# Antibody Fv designs against a bacterial D-mannonate oxidoreductase

Target, D-mannonate oxidoreductase: MACHEQVLANFGPCDILINGAGGNHPSATTDKEYYEPGDLDAATKSFFDLDETGVASVFNLNFMGILIPTQAFARDMVAREGCNILNISSMNAYTPLTKIPAYSGAKSAVSNFTQWLAVHFSRVGIRVNAIAPGFFSGKQNAALLWNPDGTPTARTKKILAATPMGRFGQAEELLGTLLFLLNNEAASFVTGVVIPVDGGFSAYSGV

Starting Fv, with heavy chain (HC) and light chain (LC) each numbered sequentially: VH: QVQLQQSGTELKKPGASVKISCKATGYDVAFKFTEWIKQRPGHGLEWIGEIYLKEGFINYNENFKGKATFTANTSSNTVYMQLSSLTSEDSAVYYCARLSPGLSFEYWGQGTLVTVSA VL: DIVMTQSQKFMSTSVGDRVSVTCKASQNVEDDLAWYQEKPGQSPKTLIYSASTRASGVPDRFTGSASGTDFTLTITNVQSEDLAEYFCQQYYSSPLTFGGGTKLEIK

The predicted pose of the binder on its target:
């Protein structure tokens, strides 16, 4: 809220809002992909050990982290022409990943909310869309993807096997889709879509 | 059909080098991990390392760093392992294998016998 | 390094019997365990992966099970063609490591 007032004072109202906040939480993550007999009594964190506060924080960060900025900045957009909202969902909204039920659920909510906003703002000239990134190389994913010695984790090998392009994305590979969705001339009839940028991950059944 | 065809038996002297080929058919070798395994009689199986060309990953077991070197020729769909500074302890059958999506070694080459003797 | 221990180096059994090959990991490896069969003169063949999932074309008489760090390959109704050496292997972390093997002899 204070950020919105500073933006107005220094730069004027926003034409484009990009909601990129998100993340997971260790207390909302299981240690194993599959539950097995004996896991109730083990030190291993299973589904039954997920922390309610941790799960709630994931939904708050990913969903409220879009809702609240949209409330703040979209009130300046509804009276103007050609404004745009872009949300960062995840390919997890299409294909949930093992170990991270809270993150997968929260990103599904972001994708649905994108559709709701698109309808709600459709008569005031605001288009609302999302991109759903797959797996990109970068520091944010380093602990998921790499062991401390720099070798790939088992999870990295599974991700690559499930990605038809056989590689991670580079951050600049999001820009084409992002710029298309933000382009009022090129995408004038495009609202309420969630476009995966995932090297084919969400389209691939494994066969 | 998926198949891994390795080069033939090698007889080498101590101090020499050997280069073993592993030619893949039925898939693009750049999109799969290729694993290398050493088998000595009575010593079981020992993982040497792996290569994944599409991302440029090359991982060696610490025990084989400086001993083994992986390379590839994508136009011939072939992965290579070179063993340097051969000793009698390098006498073994060497396998290449493809990592499955389930992360087991699903397809194995026929093996290459390397014998190091004076 | 994760040590995989197969304490039974040799086992002898008869056609129609039930036999269990054991393997113990030195630490938790989740379900990231495979079993391989190596018949005389042949390359190793995957029997089981993910601790209990049977590979394609493997008969139902081969089953894998796990309890903590203890893993078992069970062969029921043993057949003469099951004469082989059996290896466990973890793929939880690098370096990938194998058990020492268990040779199964059929009387």
């Amino acid at each position: 809220m204070a950020c919105h007032e500073q933006v107005l004072a220094n730069f004027g109202p926003c034409d484009i809002l990009i909601n990129g906040a998100g993340g997971n939480h260790p207390s909302a993550t299981t240690d194993k992909e599959y539950y097995e007999p004996g896991d109730l009594d083990a030190a291993t964190k299973s589904f039954f050990d997920l922390d309610e506060t941790g799960v709630a924080s994931v939904f708050n960060l990913n969903f409220m982290g879009i809702l609240i900025p949209t409330q703040a900045f979209a009130r300046d957009m509804v009276a103007r022409e050609g404004c745009n909202i872009l949300n960062i969902s995840s390919m997890n909204a299409y294909t949930p990943l093992t170990k991270i039920p809270a993150y997968s659920g929260a990103k599904s909510a972001v994708s649905n909310f994108t559709q709701w906003l698109a309808v709600h703002f459709s008569r005031v000239g605001i288009r609302v869309n999302a991109i759903a990134p797959g797996f990109f190389s970068g520091k944010q994913n380093a602990a998921l993807l790499w062991n401390p010695d720099g070798t790939p984790t088992a999870r990295t090998k599974k991700i690559l096997a499930a990605t038809p392009m056989g590689r991670f994305g580079q951050a600049e590979e999001l820009l084409g889709t992002l710029l298309f969705l933000l382009n009022n001339e090129a995408a004038s009839f495009v609202t309420g879509v969630v476009i995966p940028v995932d090297g084919g991950f969400s389209a691939y059944s494994g066969v | 059909q998926v198949q891994l065809q390795q080069s033939g038996t090698e007889l080498k002297k101590p101090g020499a080098s050997v280069k073993i080929s592993c030619k893949a058919t039925g898939y693009d070798v750049a999109f799969k991990f290729t694993e290398w395994i050493k088998q000595r009689p009575g010593h079981g199986l020992e993982w040497i390392g792996e290569i994944y060309l599409k991302e440029g990953f090359i991982n060696y077991n610490e025990n084989f760093k400086g001993k083994a070197t992986f390379t590839a020729n994508t136009s011939s769909n072939t992965v290579y392992m070179q063993l340097s500074s051969l000793t009698s302890e390098d006498s073994a059958v060497y396998y290449c294998a493809r990592l499955s999506p389930g992360l087991s070694f699903e397809y194995w080459g026929q093996g290459t016998l390397v014998t190091v003797s004076a | 390094d994760i040590v995989m221990t197969q304490s039974q180096k040799f086992m002898s059994t008869s056609v129609g019997d039930r036999v269990s090959v054991t393997c113990k990991a030195s630490q938790n490896v989740e379900d990231d365990l495979a079993w391989y069969q190596e018949k005389p003169g042949q390359s190793p063949k995957t029997l089981i992966y993910s601790a209990s999932t049977r590979a394609s074309g493997v008969p139902d008489r081969f089953t894998g099970s796990a309890s903590g760090t203890d893993f078992t390959l069970t062969i029921t109704n043993v057949q003469s063609e099951d004469l082989a050496e059996y290896f466990c292997q973890q793929y939880y972390s690098s370096p990938l490591t194998f058990g020492g093997g268990t040779k199964l002899e059929i009387k």

All structures, and all judgments of whether a change helped, hurt or preserved binding, were computed rather than measured.

## HC F57D + LC N28S

In the starting design, our first baseline, HC F57 in CDR-H2 rested against target W146 and L160. LC N28 in CDR-L1 had no stable contact. In terms of predicted binding, this mutant was a large step backward.

HC D57 kept W146 but lost L160, while LC S28 remained out of contact. The likelier culprit was HC F57D, since a small, charged carboxylate is a poor cover for hydrophobic side chains.

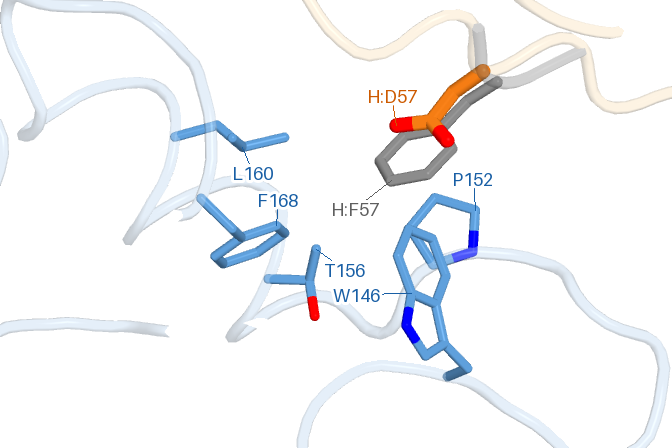
HC F57D near target W146 and L160, with the old side chain gray, the new one orange and target residues blue. Dashes in these pictures mark polar contacts in a single prediction; some don't hold up in repeat predictions, and the text doesn't count them.

## HC Y52T + HC F57W + HC L103T

HC Y52 in CDR-H2 lay against target L160 and hydrogen-bonded to the G166 backbone, and HC F57 touched target W146 and L160. HC L103 in CDR-H3 met the target helix at A154, K157 and K158. The mutant's predicted affinity seemed far lower than the baseline's.

No reliable pose emerged. The threonines may have been too short to replace the lost contacts, or tryptophan too bulky, but these effects could not be separated.

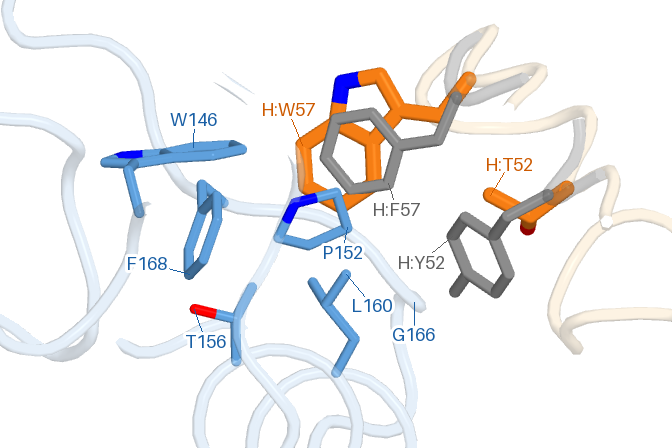
HC F57W and HC Y52T near target W146, L160 and G166.

## HC Y52V + LC D31E

HC Y52 supplied its contacts with target L160 and G166, while LC D31 in CDR-L1 sat near the like-charged target E36. The modelled interface was likely much worse than the baseline's.

The complex could not be placed with confidence. Valine lacks tyrosine's reach and hydroxyl, and glutamate retains the negative charge, so either substitution could have contributed.

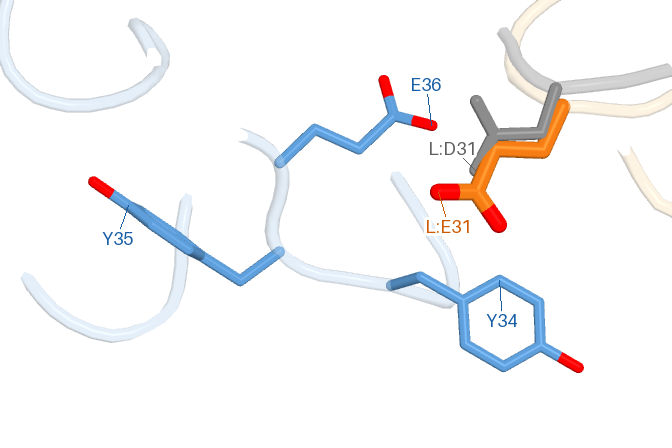
LC D31E near target Y34 and E36.

## HC F33K + HC P101G

HC F33 in CDR-H1 nestled against target P152, K157 and L160. HC P101 in CDR-H3 only grazed target K158 and A161. Compared with the baseline, the computed outcome was strongly negative for binding.

The binding arrangement was uncertain. Lysine would bring positive charge to a largely nonpolar patch beside target K157, and glycine may have loosened CDR-H3.

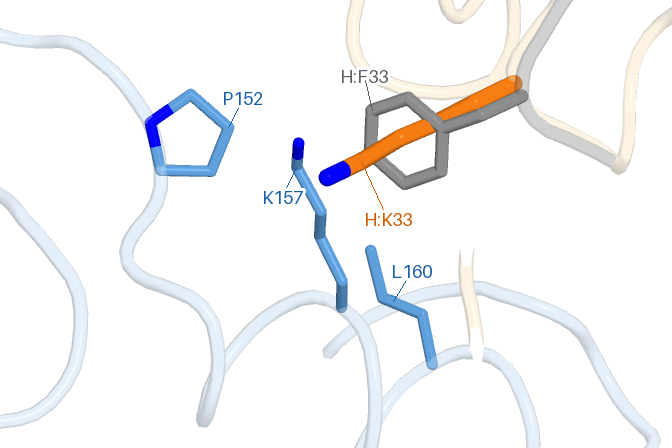
HC F33K near target P152, K157 and L160, with the mutant laid onto the earlier design's pose.

## HC E55V + HC F57M + LC E30W

HC E55 in CDR-H2 touched target L160 and R167 and hydrogen-bonded to the F168 backbone. HC F57 covered target W146 and L160, and LC E30 in CDR-L1 leaned on target K32. Our calculations indicated that the mutant disfavored complex formation relative to the baseline.

HC V55 retained only target R167, and HC M57 touched target W146 and P152. LC W30 spread across target D31, K32 and T44. That wider contact apparently did not make up for losing the hydrogen bond and both residues' hold on target L160.

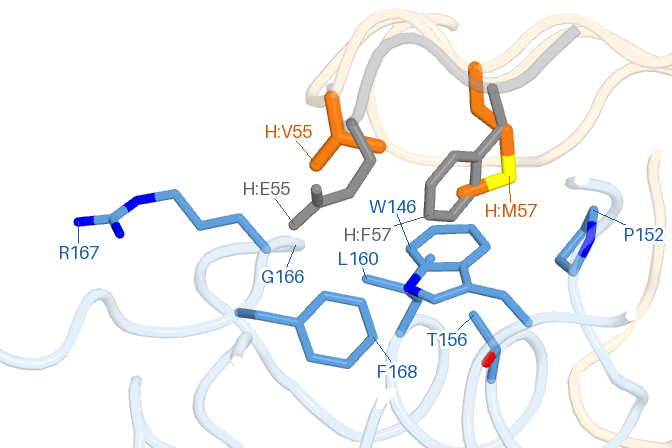
HC F57M and HC E55V near target W146, L160, R167 and F168.

## HC F33Q + HC E55L

HC F33 contacted target P152, K157 and L160, while HC E55 reached target L160, R167 and the F168 backbone. For predicted binding, the pair was a major setback from the baseline.

There was no trustworthy pose to inspect. Like lysine, glutamine at HC 33 removed a broad hydrophobic face, a plausible cause, although leucine's share remained unknown.

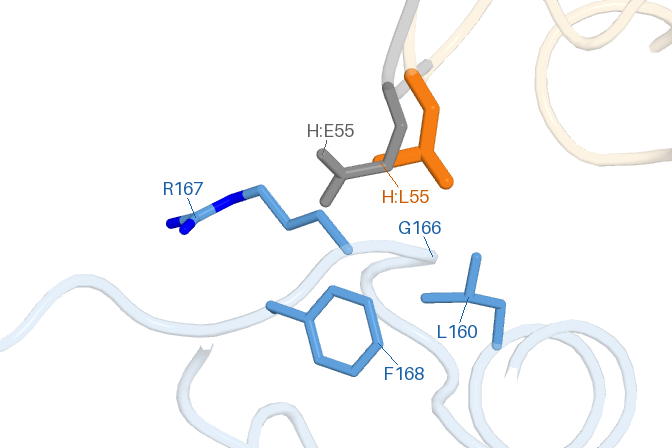
HC E55L near target L160, R167 and F168.

## HC L99V + HC L103I + LC Y92D

In CDR-H3, HC L99 touched target K157, and HC L103 touched target A154, K157 and K158. LC Y92 in CDR-L3 brushed target A154. The mutant's computed affinity appeared lower than the baseline's.

Neither HC V99 nor HC I103 held a stable contact, and LC D92 still only brushed target A154. A new salt bridge from HC E35 to target K157 did not rescue the design. Valine and isoleucine branch closer to the backbone than leucine, so shape probably mattered as well as hydrophobicity.

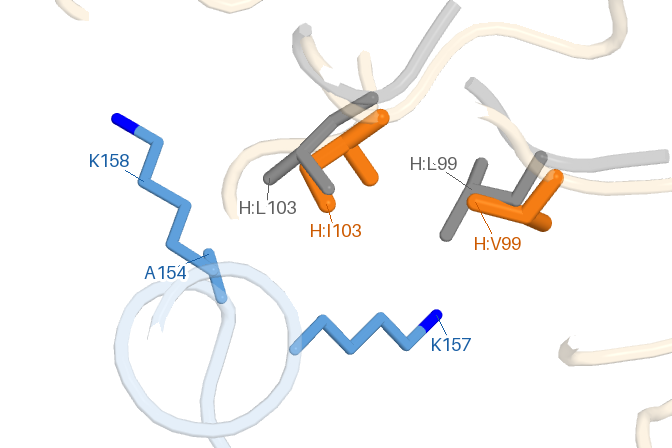
HC L103I and HC L99V near target A154, K157 and K158.

## HC Y52F + HC F57W + HC L103Q

HC Y52 and HC F57 shared target L160, the former also bonding to the target G166 backbone and the latter touching target W146. HC L103 lay along the target helix. The predicted interface was probably far poorer than the baseline's.

No dependable pose was found. Phenylalanine kept the ring but lacked the hydroxyl, hinting that the hydrogen bond mattered. However, the bulky tryptophan or polar glutamine could equally explain the result.

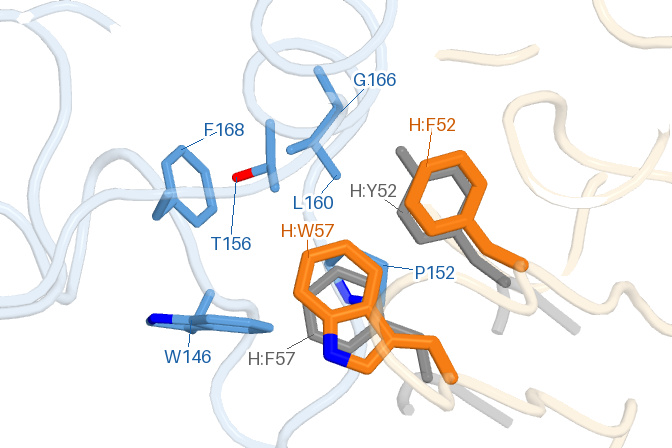
HC F57W and HC Y52F near target W146, L160 and G166.

## HC K54R + LC A51V

HC K54 in CDR-H2 lay against target G166 and R167, and LC A51 in CDR-L2 had no lasting contact. Against the baseline, the computed outcome was positive for binding, and both substitutions were carried forward as the new baseline.

HC R54 kept those contacts and added a hydrogen bond to the target M165 backbone, despite the nearby positive charge of target R167. LC V51 grazed target E36, and LC D31 gained a hydrogen bond to the target E33 backbone. Arginine's long reach and multiple donors suit exposed backbone carbonyls, though neither substitution was tested alone.

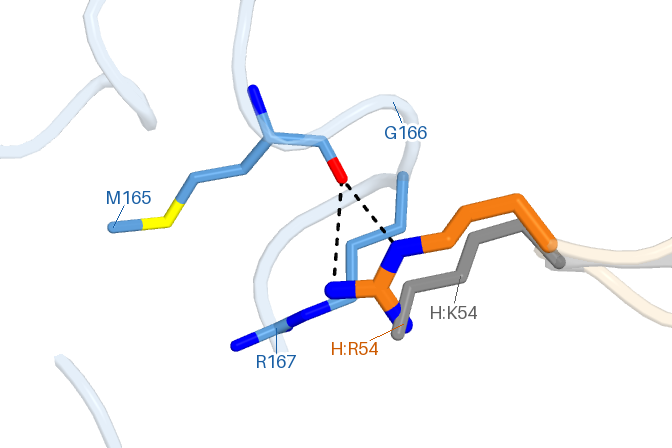
HC K54R near target M165, G166 and R167.

## HC Y52R + HC L103V + LC L96H

HC Y52 touched target L160 and G166 and bonded to the latter's backbone. HC L103 met target A154, K157 and K158, while LC L96 in CDR-L3 skimmed target K157. The calculations indicated that this mutant strongly disfavored complex formation compared with the new baseline.

Its pose was unresolved. Arginine can donate hydrogen bonds but may not reproduce tyrosine's fit, and valine shortened the side chain facing the helix. Histidine's role was unclear.

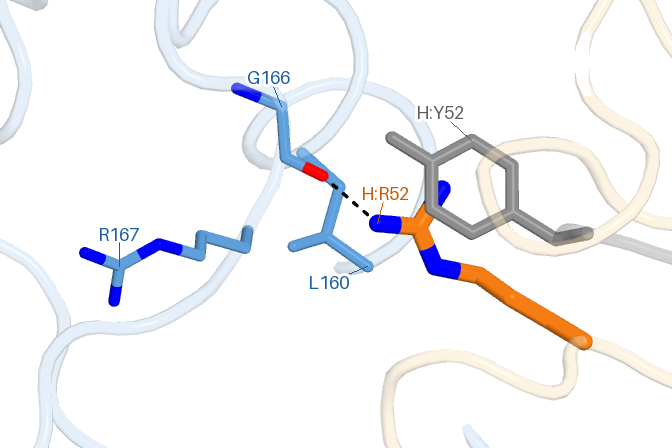
HC Y52R near target L160, G166 and R167.

## HC F33G + HC N59L

HC F33 sat against target P152, K157 and L160, and HC N59 in CDR-H2 touched target T151. In predicted binding, the mutant fell far behind the baseline.

The model gave no convincing placement. Glycine removed the HC 33 side chain entirely, probably leaving a gap, although HC N59L may also have hurt.

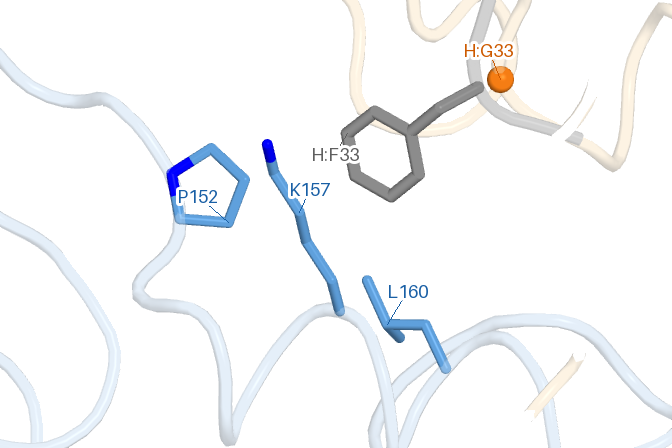
HC F33G near target P152, K157 and L160.

## LC E30Y + LC L96F

In this baseline, LC E30 formed a salt bridge with target K99, and LC L96 made only slight contact with target K157. Seemingly, the mutant's predicted affinity was lower than the baseline's.

LC Y30 lay against target D31 and K32 without the salt bridge, and LC F96 remained marginal. Together with the tryptophan mutant, this suggested that an acid suits LC 30, near two target lysines, better than an aromatic ring.

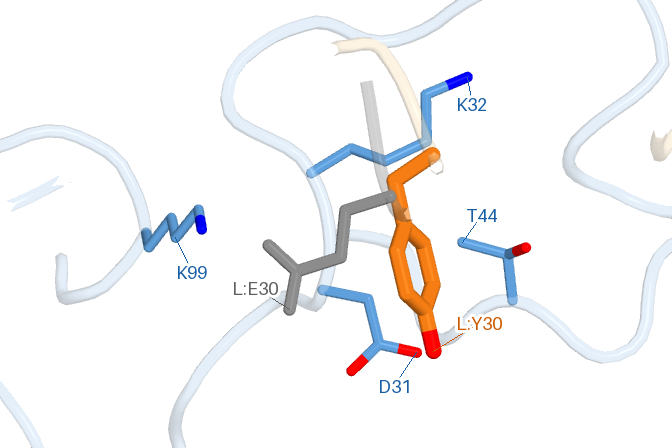
LC E30Y near target D31, K32 and K99.

## HC E55M + LC D31N + LC Y91S

HC E55 touched target R167 and bonded to the F168 backbone. LC D31 touched target K32 and bonded to the backbone of target E33, close to that residue's negative charge. LC Y91 in CDR-L3 grazed target A154. The modelled interface was likely better than the baseline's, and this mutant became the baseline with all three substitutions.

HC M55 gave up the hydrogen bond but nestled against target L160, R167 and F168. LC N31 touched target K32 and Y34 and bonded to the backbones of E33 and Y34, while LC S91 stayed peripheral. HC P101 gained contact with target A161, and LC E30 with target K32.

Flexible methionine may fit where branched valine and leucine did not, and asparagine probably relieved repulsion while adding a donor. The credit could not be divided.

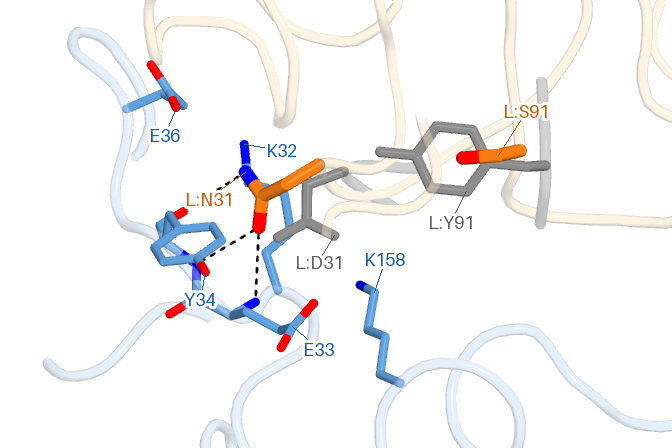
LC D31N and LC Y91S near target K32, E33, Y34 and K158.

## LC N31M + LC S94D

LC N31 touched target K32 and Y34 and bonded to the E33 and Y34 backbones. LC S94 in CDR-L3 lightly touched target K157. Relative to the baseline, the computed outcome was negative for binding.

LC M31 contacted target Y34 and E36 but made neither hydrogen bond, and LC V51 lost its contact with target E36. LC D94 formed a salt bridge with target K157. That lysine already had HC E50 as a partner in the starting design, so another acid may have offered too little to offset the losses.

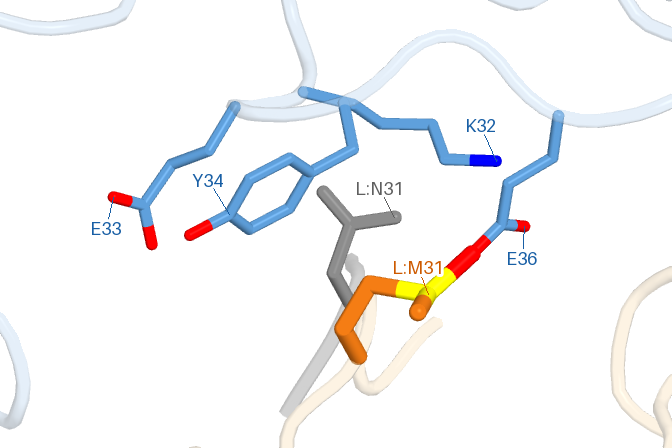
LC N31M near target K32, E33, Y34 and E36.

## The final design

The best design combined HC K54R + HC E55M + LC A51V + LC D31N + LC Y91S. It was predicted to bind better than the starting Fv, with a confidently modelled interface.

Final sequences: VH: QVQLQQSGTELKKPGASVKISCKATGYDVAFKFTEWIKQRPGHGLEWIGEIYLRMGFINYNENFKGKATFTANTSSNTVYMQLSSLTSEDSAVYYCARLSPGLSFEYWGQGTLVTVSA VL: DIVMTQSQKFMSTSVGDRVSVTCKASQNVENDLAWYQEKPGQSPKTLIYSVSTRASGVPDRFTGSASGTDFTLTITNVQSEDLAEYFCQQSYSSPLTFGGGTKLEIK

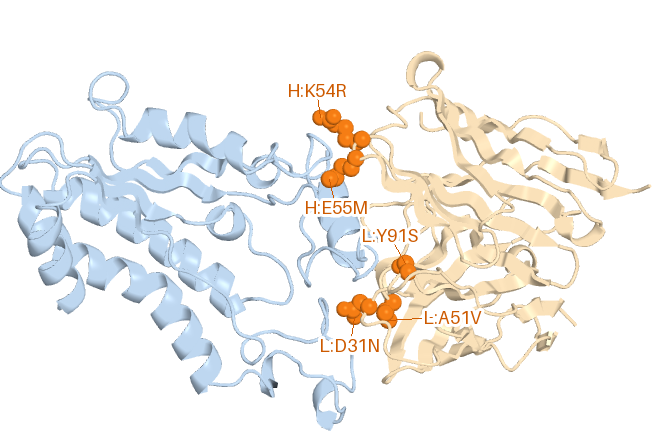
The whole final complex, with the target pale blue, the binder pale orange and side chains that differ from the start as orange spheres.

## What this target wants from a binder

The predictions favor hydrophobic coverage around target W146, P152, K157 and L160. HC F33, Y52 and F57 supplied rings there, while HC L99 and L103 lay against the helix and HC E50 paired with target K157. Every mutant altering one of those rings or leucines fared worse, though always alongside other substitutions.

Along the target loop from M165 to F168, the predictions favor backbone hydrogen bonds from HC Y52 and R54, with HC F31 and a flexible HC M55 adding nonpolar contact. On the LC side, they favor a neutral amide at position 31 for the target E33 and Y34 backbones, and an acid at position 30 for target K99. LC D32 also paired with target K158, and LC V51 touched target E36.

They argue against shrinking the HC rings or making them polar, replacing the CDR-H3 leucines, and putting aromatics at LC 30. Extra salt bridges to target K157 did not compensate when existing packing or backbone hydrogen bonds were lost.